Antibody Fv variants against a bacterial Fe(2+)-trafficking protein

The target, the bacterial Fe(2+)-trafficking protein: MSFTCKRCGQNEGQFEKTPYPGPYGSTILENTCQSCWNEWFDASLIMLNEYRMNLLDPRHAELYDRQMLAFLGLSESEEDDPNLILKPPENPPH

The starting Fv, with its heavy chain (HC) and light chain (LC) each numbered sequentially: VH: QVQLVQSGAEVKKPGASVKVSCKASGYTFTDADINWMRQAPGQGLEWMGWIDPDSGETTYADKFQGRVTFTLDTSISTAYMELSRLRSDDTAVYYCARDSGKWLADLQVFFIWGQGTLVTVSS VL: DVVMTQSPLSLPVTLGQPASISCRSSQSLENEFYPKNLHWYLQKPGQSPQLLIYLAFVHGSGVPDRFSGSGSGTDFTLKISRVEAEDVGVYYCMQDVTEHYTFGQGTKLEIK

The predicted pose of the binder on its target:
């Protein structure tokens, strides 16, 4: 199967190992290019600071994952979430 | 509340071994790695290695390879560091710390530290 | 091993004034997983180290807004906008870009 980034549609920049091990590790590896991951990561640092998120708190960790999936175009219900803190870009960033 | 409580101070002779315990509470013990650091008097921090309580996998810093062993007793949520063939320059405060766990895996950020255990090696 | 070099090693500061601590690495702290594998710890007198800033920018739990981190590549900075008496201690930067984690030498901040 060929690689296509779900957020930007590019076929290049797939990771060799998942950048986010855990329950979503394989999903990100298969569907997210390094450029889009870096954009998420930069946005996530701002989010963590602005909302004073503590990833030792399971509720904050769950929120982090939801925001990540929505930002990367990997959430099936992102468009129905009125509490989404970070909005995915309207157009691919490339 | 998340806590790491270490065993009390130890005085050892050169050539002996020491075993420091680190008891975790307030979280699922297998969810995060336990890292070990030390700090000689008046000196900076030095990383010694980590142990994954879920798999038992260990990594040791090169300086300590062959002298240090990390072990676990998961039934009491406790990690152990044993340092053998002690020398006077092993006199230090030894710390355990937990990392970010599964949410930021492979990121070694020490969110919670134990109180430290002074090990004094003197003849 | 990645060498972490802090500057200055001793930092006397007048209460209420800003402070800045530099941390330089011998190689880029970007890897394929994280763009900024640089973390700051504060060790107050007689205490264990505590997390201050991680991933160069993110505040640890309970860390006041007067602390901020910046930088990329090999050059990173910790700033305190207004030093308070409780900020006294030794500040360490640390890298985890490789399997052999290393700390800077420490910067001792004192009120003067």
């Amino acid at each position: 199967m060929s690689f296509t980034c779900k957020r930007c549609g590019q076929n290049e920049g797939q990771f060799e190992k998942t950048p986010y091990p855990g329950p979503y590790g394989s999903t990100i590896l298969e569907n997210t290019c390094q450029s889009c991951w870096n954009e998420w990561f930069d946005a996530s640092l701002i989010m963590l600071n602005e909302y004073r998120m503590n990833l030792l708190d399971p509720r904050h960790a769950e929120l982090y994952d939801r925001q990540m999936l929505a930002f990367l175009g990997l959430s099936e219900s992102e468009e129905d979430d009125p509490n989404l803190i970070l909005k995915p870009p309207e157009n691919p960033p490339h | 509340q998340v806590q790491l409580v270490q065993s009390g101070a130890e005085v050892k002779k050169p050539g002996a071994s020491v075993k420091v315990s680190c008891k975790a509470s307030g979280y699922t013990f297998t969810d995060a790695d336990i890292n070990w650091m030390r700090q000689a008097p008046g000196q900076g921090l030095e990383w010694m290695g980590w142990i994954d309580p879920d798999s038992g996998e260990t990594t040791y810093a090169d300086k300590f390879q062959g002298r240090v062993t990390f072990t676990l007793d998961t039934s009491i949520s406790t990690a152990y560091m044993e340092l053998s063939r002690l020398r006077s320059d092993d006199t230090a405060v030894y710390y355990c710390a937990r990392d970010s766990g599964k949410w930021l895996a492979d990121l070694q950020v020490f969110f919670i530290w134990g109180q430290g255990t002074l090990v004094t090696v003197s003849s | 091993d990645v060498v972490m070099t802090q500057s200055p090693l001793s930092l006397p500061v007048t209460l209420g004034q800003p402070a800045s601590i530099s941390c330089r690495s011998s190689q880029s702290l970007e890897n394929e997983f994280y763009p900024k594998n640089l973390h700051w710890y504060l060790q107050k007198p007689g205490q264990s180290p505590q997390l201050l800033i991680y991933l160069a920018f993110v505040h640890g739990s309970g860390v006041p807004d007067r602390f901020s981190g910046s930088g990329s590549g090999t050059d990173f900075t910790l700033k305190i906008s207004r030093v308070e008496a409780e900020d006294v201690g030794v500040y360490y930067c640390m890298q985890d870009v490789t399997e052999h984690y290393t700390f800077g030498q420490g910067t001792k901040l004192e009120i003067k």

Nothing was measured at the bench, so every structure and every effect on binding below is a model's prediction.

1. HC Arg98Tyr, in CDR-H3, left predicted binding about level with the starting design, which remained the baseline. The arginine had packed against target Leu56, and the tyrosine did the same, while LC His59 picked up a contact with target Arg52. A leucine offers no partner for a charge, so an aromatic ring presumably served as well as the arginine's aliphatic stem.

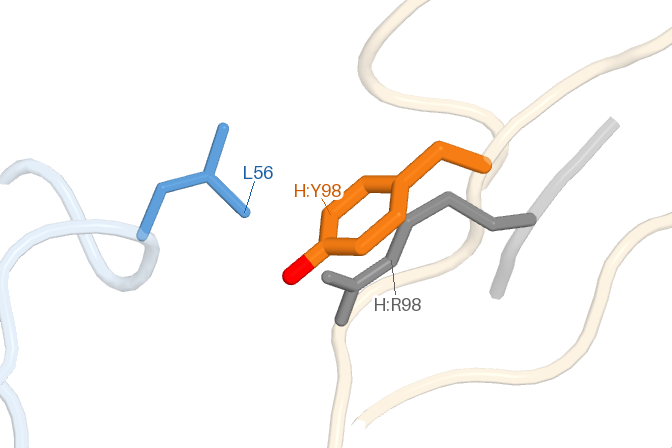
HC Arg98Tyr beside target Leu56, with the old side chain in gray, the new one in orange and the target in blue. Each close-up shows one of several predicted models, with close polar atoms joined by dashes; the text follows the consensus of the predictions, so the two can differ.

2. Predicted affinity fell steeply when HC Asp106Leu, LC Tyr54Leu and LC Val58Gln were made together. HC Asp106 had only grazed target Pro21, and LC Tyr54 target Leu48 and Leu55, but LC Val58 in CDR-L2 had sat against the target's helical Leu45 and Leu48. A polar amide would plausibly suit that greasy patch poorly. The variant could not be placed reliably on the target, however, and no single mutation could be blamed.

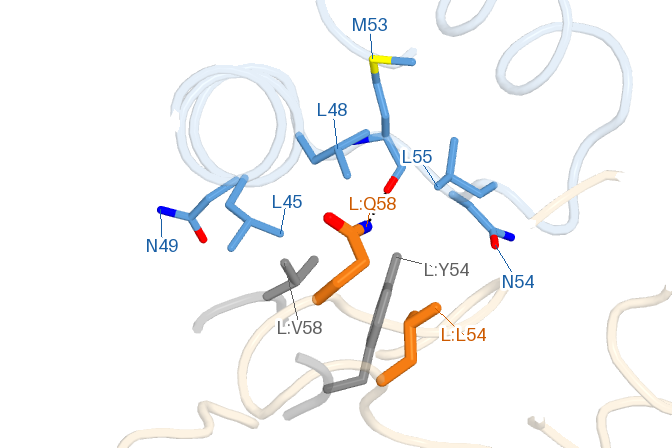
LC Val58Gln and Tyr54Leu, with target Leu45, Leu48, Asn49 and Leu55.

3. HC Trp103Leu was predicted to be harmless, though no improvement. The leucine kept this CDR-H3 position's backbone hydrogen bond to target Tyr20 and its contact with target Ala61, and it also reached target Leu55. LC His59 again met target Arg52. A smaller hydrophobic side chain apparently could stand in for the indole.

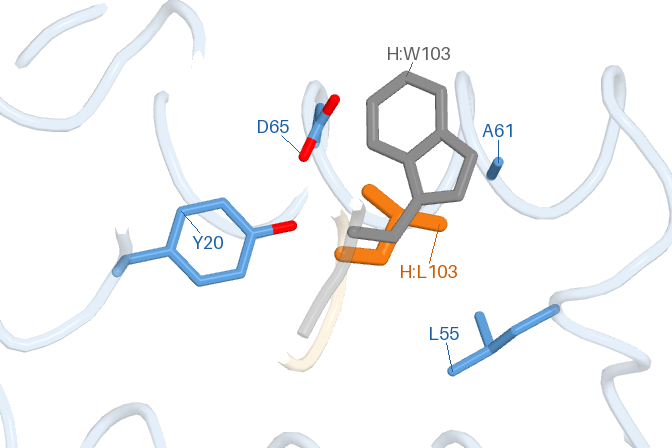
HC Trp103Leu among target Tyr20, Leu55, Ala61 and Asp65.

4. The combination of HC Leu104Ile, LC Phe57Leu and LC Val58Thr was computed to be highly unfavorable, and it yielded no trustworthy model of the complex. In the baseline, HC Leu104 lay against target Tyr20 and Leu55, both light-chain residues covered target Leu45, and LC Val58 also met target Leu48. Each mutation was modest, but losing a ring and adding a hydroxyl side by side may have spoiled the same hydrophobic patch.

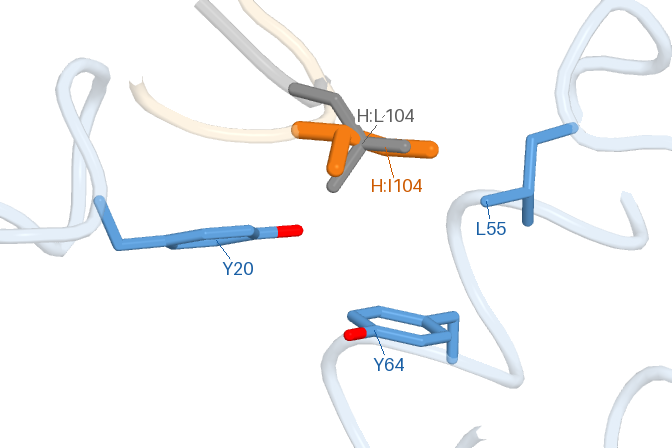
HC Leu104Ile near target Tyr20, Leu55 and Tyr64.

5. With HC Trp103Ile, predicted affinity hardly moved. The backbone hydrogen bond to target Tyr20 disappeared, as did the contact between LC Leu55 and target Leu45. The isoleucine kept target Ala61 and added target Leu55 and Tyr64, so the new nonpolar packing may have offset the losses.

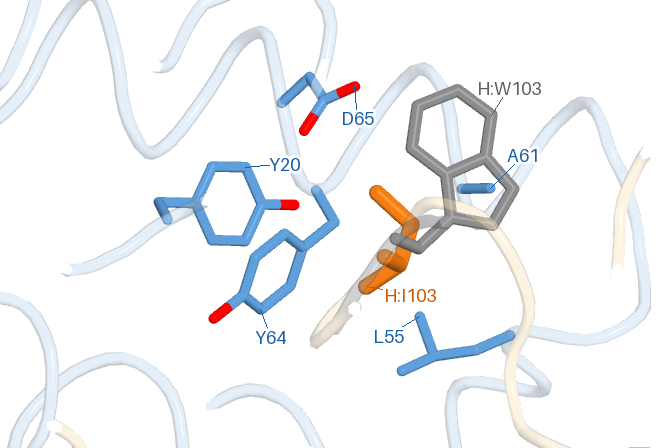
HC Trp103Ile with target Tyr20, Leu55, Ala61 and Tyr64.

6. HC Asp106Tyr was computed to be neutral, and the starting design was still the baseline. Where the aspartate had brushed target Pro21, the tyrosine packed against it, and the contact between LC His59 and target Arg52 reappeared. Aromatic rings often sit well on proline, but this one brought no evident benefit.

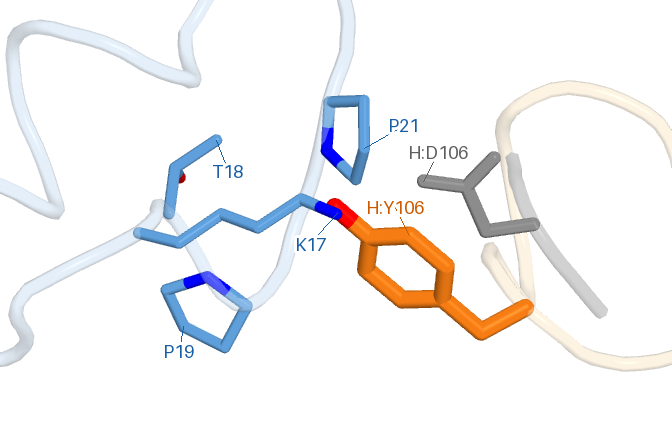
HC Asp106Tyr alongside target Lys17, Thr18, Pro19 and Pro21.

7. LC His100Pro, in CDR-L3, made predicted binding stronger and was carried into the baseline. Neither residue made a lasting contact with the target. The only gain was LC His59 against target Arg52, which had also appeared in the neutral steps 1, 3 and 6, so the contacts did not explain the result. The proline may have stiffened its loop in a useful shape.

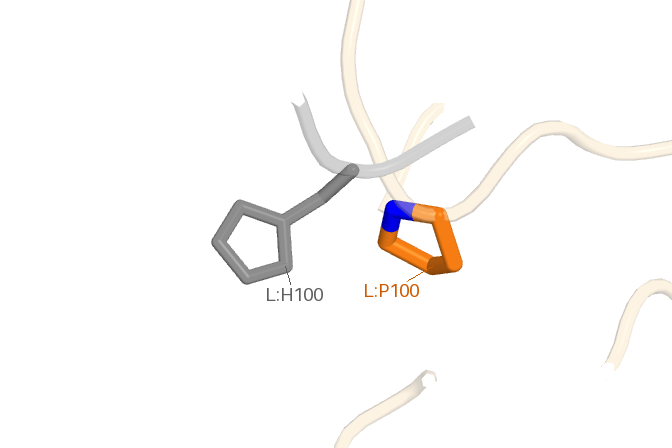
LC His100Pro, with no target residue near enough to be drawn.

8. LC Pro35Ser, in CDR-L1, raised predicted affinity sharply and joined LC His100Pro in the baseline. The serine lay against target Phe41 as the proline had, and the gains came from its neighbors. LC Glu32 formed a salt bridge with target Lys17, while LC Phe33 reached target Phe15 and made a backbone hydrogen bond to target Trp37. HC Arg98 eased off target Leu56, and HC Trp103 left target Ala61. Removing the proline's restraint on the backbone probably let CDR-L1 settle more closely onto the target.

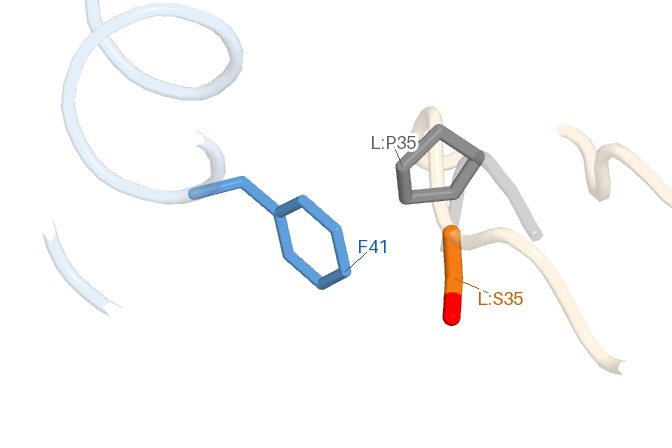
LC Pro35Ser at target Phe41, with the earlier binder superposed on the new pose.

9. Together, HC Arg98His, Asp99Leu and Asp106Asn made no real difference to predicted binding and were not kept. The histidine skimmed target Leu56 as the arginine had, HC position 99 still had no steady partner on the target, and the asparagine retained the aspartate's packing on target Pro21. These CDR-H3 charges seemed dispensable, at least when removed as a group.

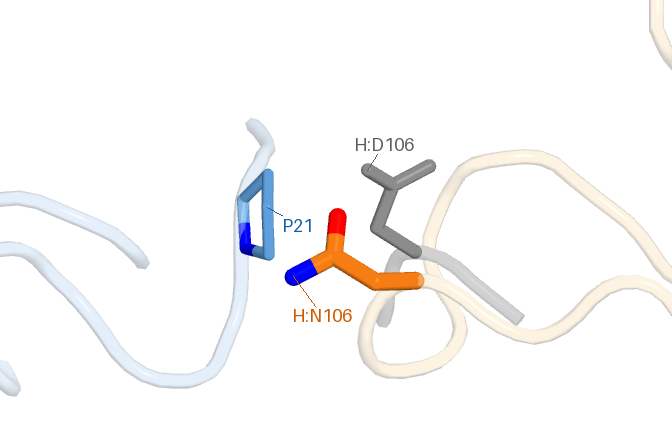
HC Asp106Asn next to target Pro21.

10. HC Ala105Leu was predicted to be neither helpful nor harmful. The alanine had made only glancing contact with target Pro21, whereas the longer leucine rested on target Tyr20. There appeared to be room for a larger side chain here, but little reward for supplying one.

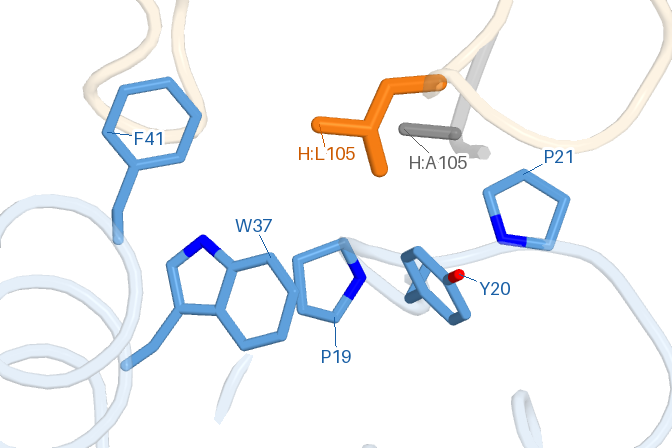
HC Ala105Leu facing target Tyr20, Pro21, Trp37 and Phe41.

11. Predicted affinity also held steady with HC Ala105Phe, so the baseline kept its alanine. The ring reached an aromatic cluster of target Tyr20, Phe41 and Tyr64. That looked like a good chemical match, and the contacts alone did not explain why it earned nothing. As in step 6, more packing did not by itself make a better design.

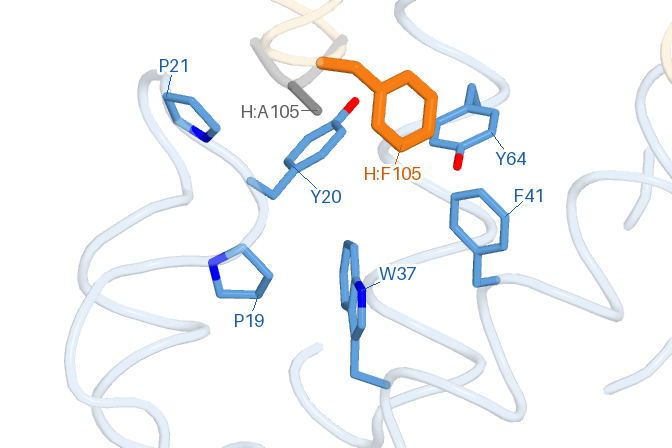
HC Ala105Phe among target Tyr20, Trp37, Phe41 and Tyr64.

12. Predicted binding was much weaker with HC Arg98Pro, LC Tyr34Phe and LC Leu55Pro. LC Tyr34 had contacted target Asn38, Phe41 and Asp42, hydrogen bonding to the last; the phenylalanine, lacking the hydroxyl, lay on target Phe41 and Leu45. LC Pro55 kept target Leu45 but lost target Phe41, and HC Pro98 packed against target Leu56. The Fv shifted, gaining heavy-chain contacts but separating HC Ile112 from target Leu56, LC Glu32 from target Lys17 and LC Phe33 from target Phe15. The missing hydroxyl or strain from either proline could have been responsible.

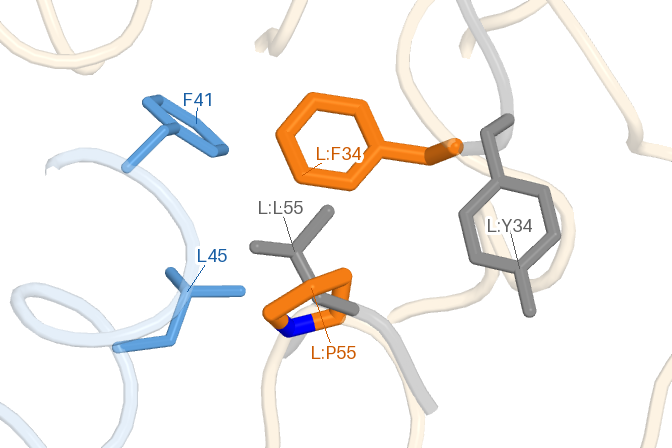
LC Tyr34Phe and Leu55Pro near target Phe41 and Leu45, with the earlier binder superposed on the new pose.

13. HC Trp103Leu, HC Leu104Thr and LC Phe33Leu were jointly predicted to be harmful. LC Phe33 had spread across target Phe15, Lys17, Thr18 and Pro19 and bonded through its backbone to target Trp37; the leucine retained only target Phe15. The binder moved, and the salt bridge to target Lys17 broke. CDR-H3 gained ground, with HC Leu103 on target Leu55 and Tyr64, HC Thr104 bonded to the backbone of target Pro19, and HC Lys102 paired with target Asp65. Those gains apparently could not repay the losses in CDR-L1.

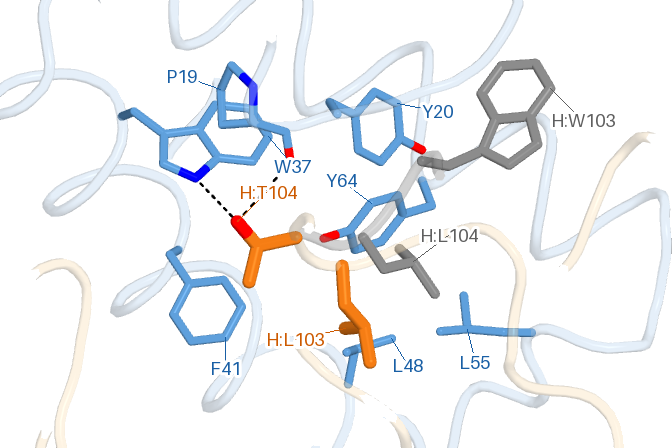
HC Trp103Leu and Leu104Thr with target Pro19, Phe41, Leu55 and Tyr64, the earlier binder overlaid on the new pose.

14. HC Leu104Ile, HC Ile112Thr and LC Phe57Asn brought a large fall in predicted affinity. HC Ile104 found target Tyr20 and Phe41, but HC Thr112 scarcely reached target Leu56, and LC Asn57 lost target Leu45 while keeping the backbone hydrogen bond to target Asn49. The Fv repositioned, and CDR-L1 gave up interactions with target Lys17, Trp37 and Asn38. Placing polar groups against two target leucines was a likely cause, though neither mutation was tested alone.

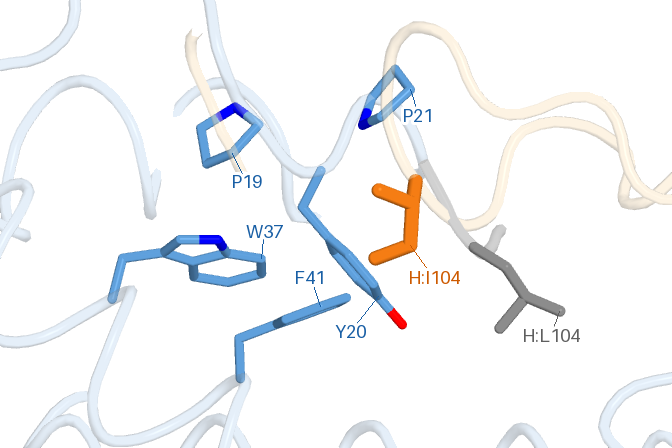
HC Leu104Ile near target Tyr20, Trp37 and Phe41, with the earlier binder superposed on the new pose.

15. HC Leu104Asp left predicted binding essentially unchanged and was not retained. In this baseline the leucine only brushed target Tyr20 and Leu55, and the aspartate lay just as loosely by target Pro21, while HC Arg98 regained its packing on target Leu56. The charge was probably tolerated because the position was only lightly engaged.

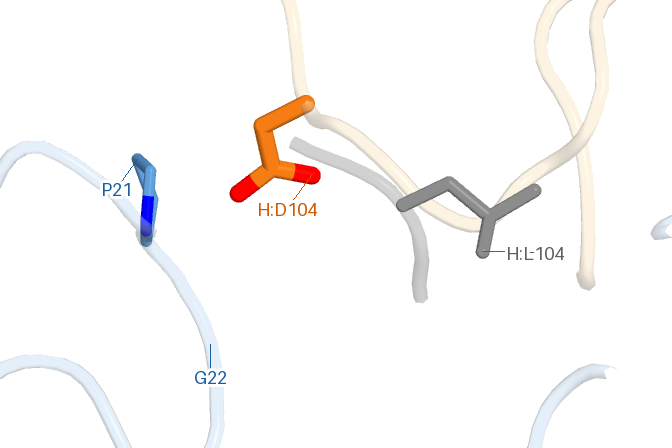
HC Leu104Asp beside target Pro21 and Gly22.

16. The set of HC Asp99Ile, HC Lys102Trp and LC Val58Trp was computed to be strongly unfavorable, and no dependable binding geometry emerged. HC Asp99 had made no consistent target contact, and HC Lys102 had merely grazed target Pro21. Only LC Val58 had been well packed, against target Leu45 and Leu48, where an indole may have been too bulky. A change in the shape of CDR-H3 could not be excluded.

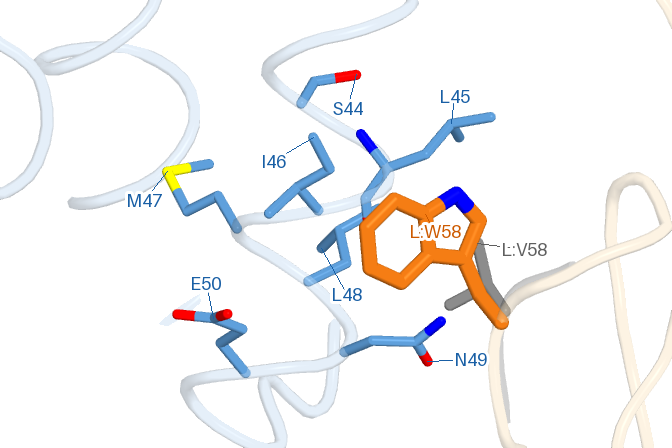
LC Val58Trp against target Leu45, Leu48 and Asn49, with the variant superposed on the earlier pose.

17. With LC Phe33Trp, Tyr34Ala and Lys36Arg, predicted binding was weaker. The tryptophan kept the backbone hydrogen bond to target Trp37 and packed against that residue and target Pro19, but left target Phe15, Lys17 and Thr18. The alanine held only target Phe41, which LC Ser35 lost. The arginine made a new salt bridge with target Asp42, while the one between LC Glu32 and target Lys17 broke. The new ion pair seemed a poor exchange for the broader fit of CDR-L1.

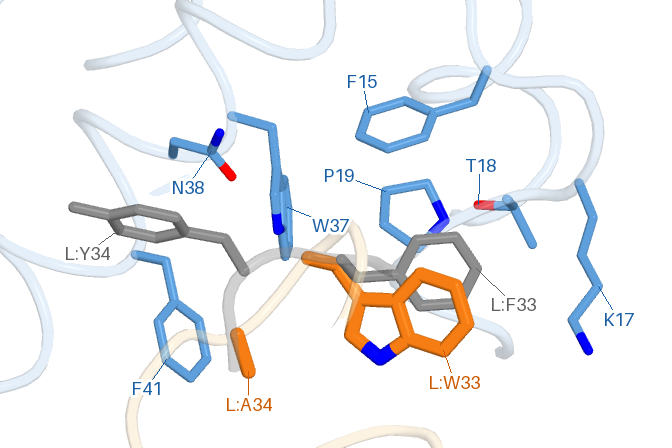
LC Phe33Trp and Tyr34Ala with target Phe15, Lys17, Pro19, Trp37 and Phe41.

18. LC Ser35Tyr, Asn37Leu and Phe57Met were together predicted to be helpful, and all three entered the baseline. The tyrosine stayed on target Phe41 and added hydrogen bonds to target Trp37 and the backbone of target Pro19. LC Phe33 lost its own bond to target Trp37, and LC Tyr34 came off target Asn38 and Phe41. The methionine preserved both the packing on target Leu45 and the backbone bond to target Asn49, and LC position 37 had no stable target contact before or after. The tyrosine's bonds offered the readiest explanation, but this step did not isolate them.

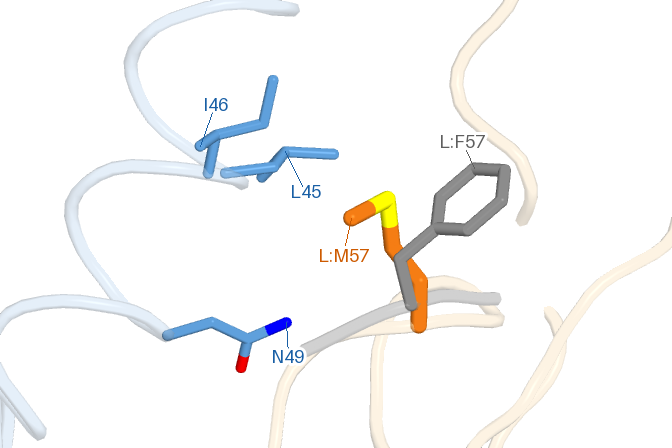
LC Phe57Met beside target Leu45, Ile46 and Asn49.

The best design of the series came from step 18 and differed from the start by LC Pro35Tyr, Asn37Leu, Phe57Met and His100Pro. Its predicted binding was far stronger than that of the starting Fv, and its interface was modelled with confidence.

Its sequence: VH: QVQLVQSGAEVKKPGASVKVSCKASGYTFTDADINWMRQAPGQGLEWMGWIDPDSGETTYADKFQGRVTFTLDTSISTAYMELSRLRSDDTAVYYCARDSGKWLADLQVFFIWGQGTLVTVSS VL: DVVMTQSPLSLPVTLGQPASISCRSSQSLENEFYYKLLHWYLQKPGQSPQLLIYLAMVHGSGVPDRFSGSGSGTDFTLKISRVEAEDVGVYYCMQDVTEPYTFGQGTKLEIK

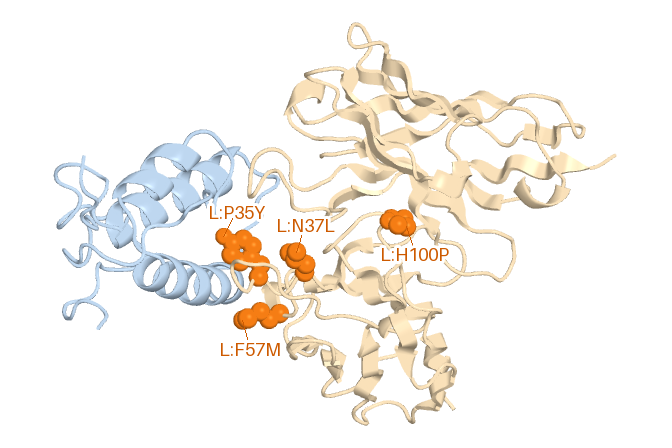
The whole final complex, with the target in pale blue, the binder in pale orange and the side chains that differ from the start as orange spheres.

The predictions favored a binder anchored by two light-chain loops. In CDR-L1, that meant an acid at LC 32 for target Lys17 and a phenylalanine at LC 33 across the target loop from Phe15 to Pro19. At LC 35, serine did much better than proline, and the best design had a tyrosine that both packed on target Phe41 and made hydrogen bonds. In CDR-L2, the favored residues were methionine or phenylalanine at LC 57 for target Leu45 and a compact valine at LC 58 for target Leu45 and Leu48. Nearby, LC His59 hydrogen bonded to target Asn49 and the framework's LC Asp65 paired with target Arg52. Proline was preferred to histidine at LC 100, despite making no steady contact.

The heavy chain supplied hydrophobic cover, with HC Phe111 and Ile112 on target Leu56 and HC Trp103 and Leu104 around target Tyr20. Single mutations at HC 98 and HC 103 to 106 were tolerated without predicted gain. The changes to avoid, all judged from combined mutations, were polar or bulky residues at LC 58, polar ones at LC 57 or HC 112, and replacements of LC Phe33 or Tyr34. Every variant modelled as losing the salt bridge to target Lys17 had weaker predicted binding, whatever it gained elsewhere.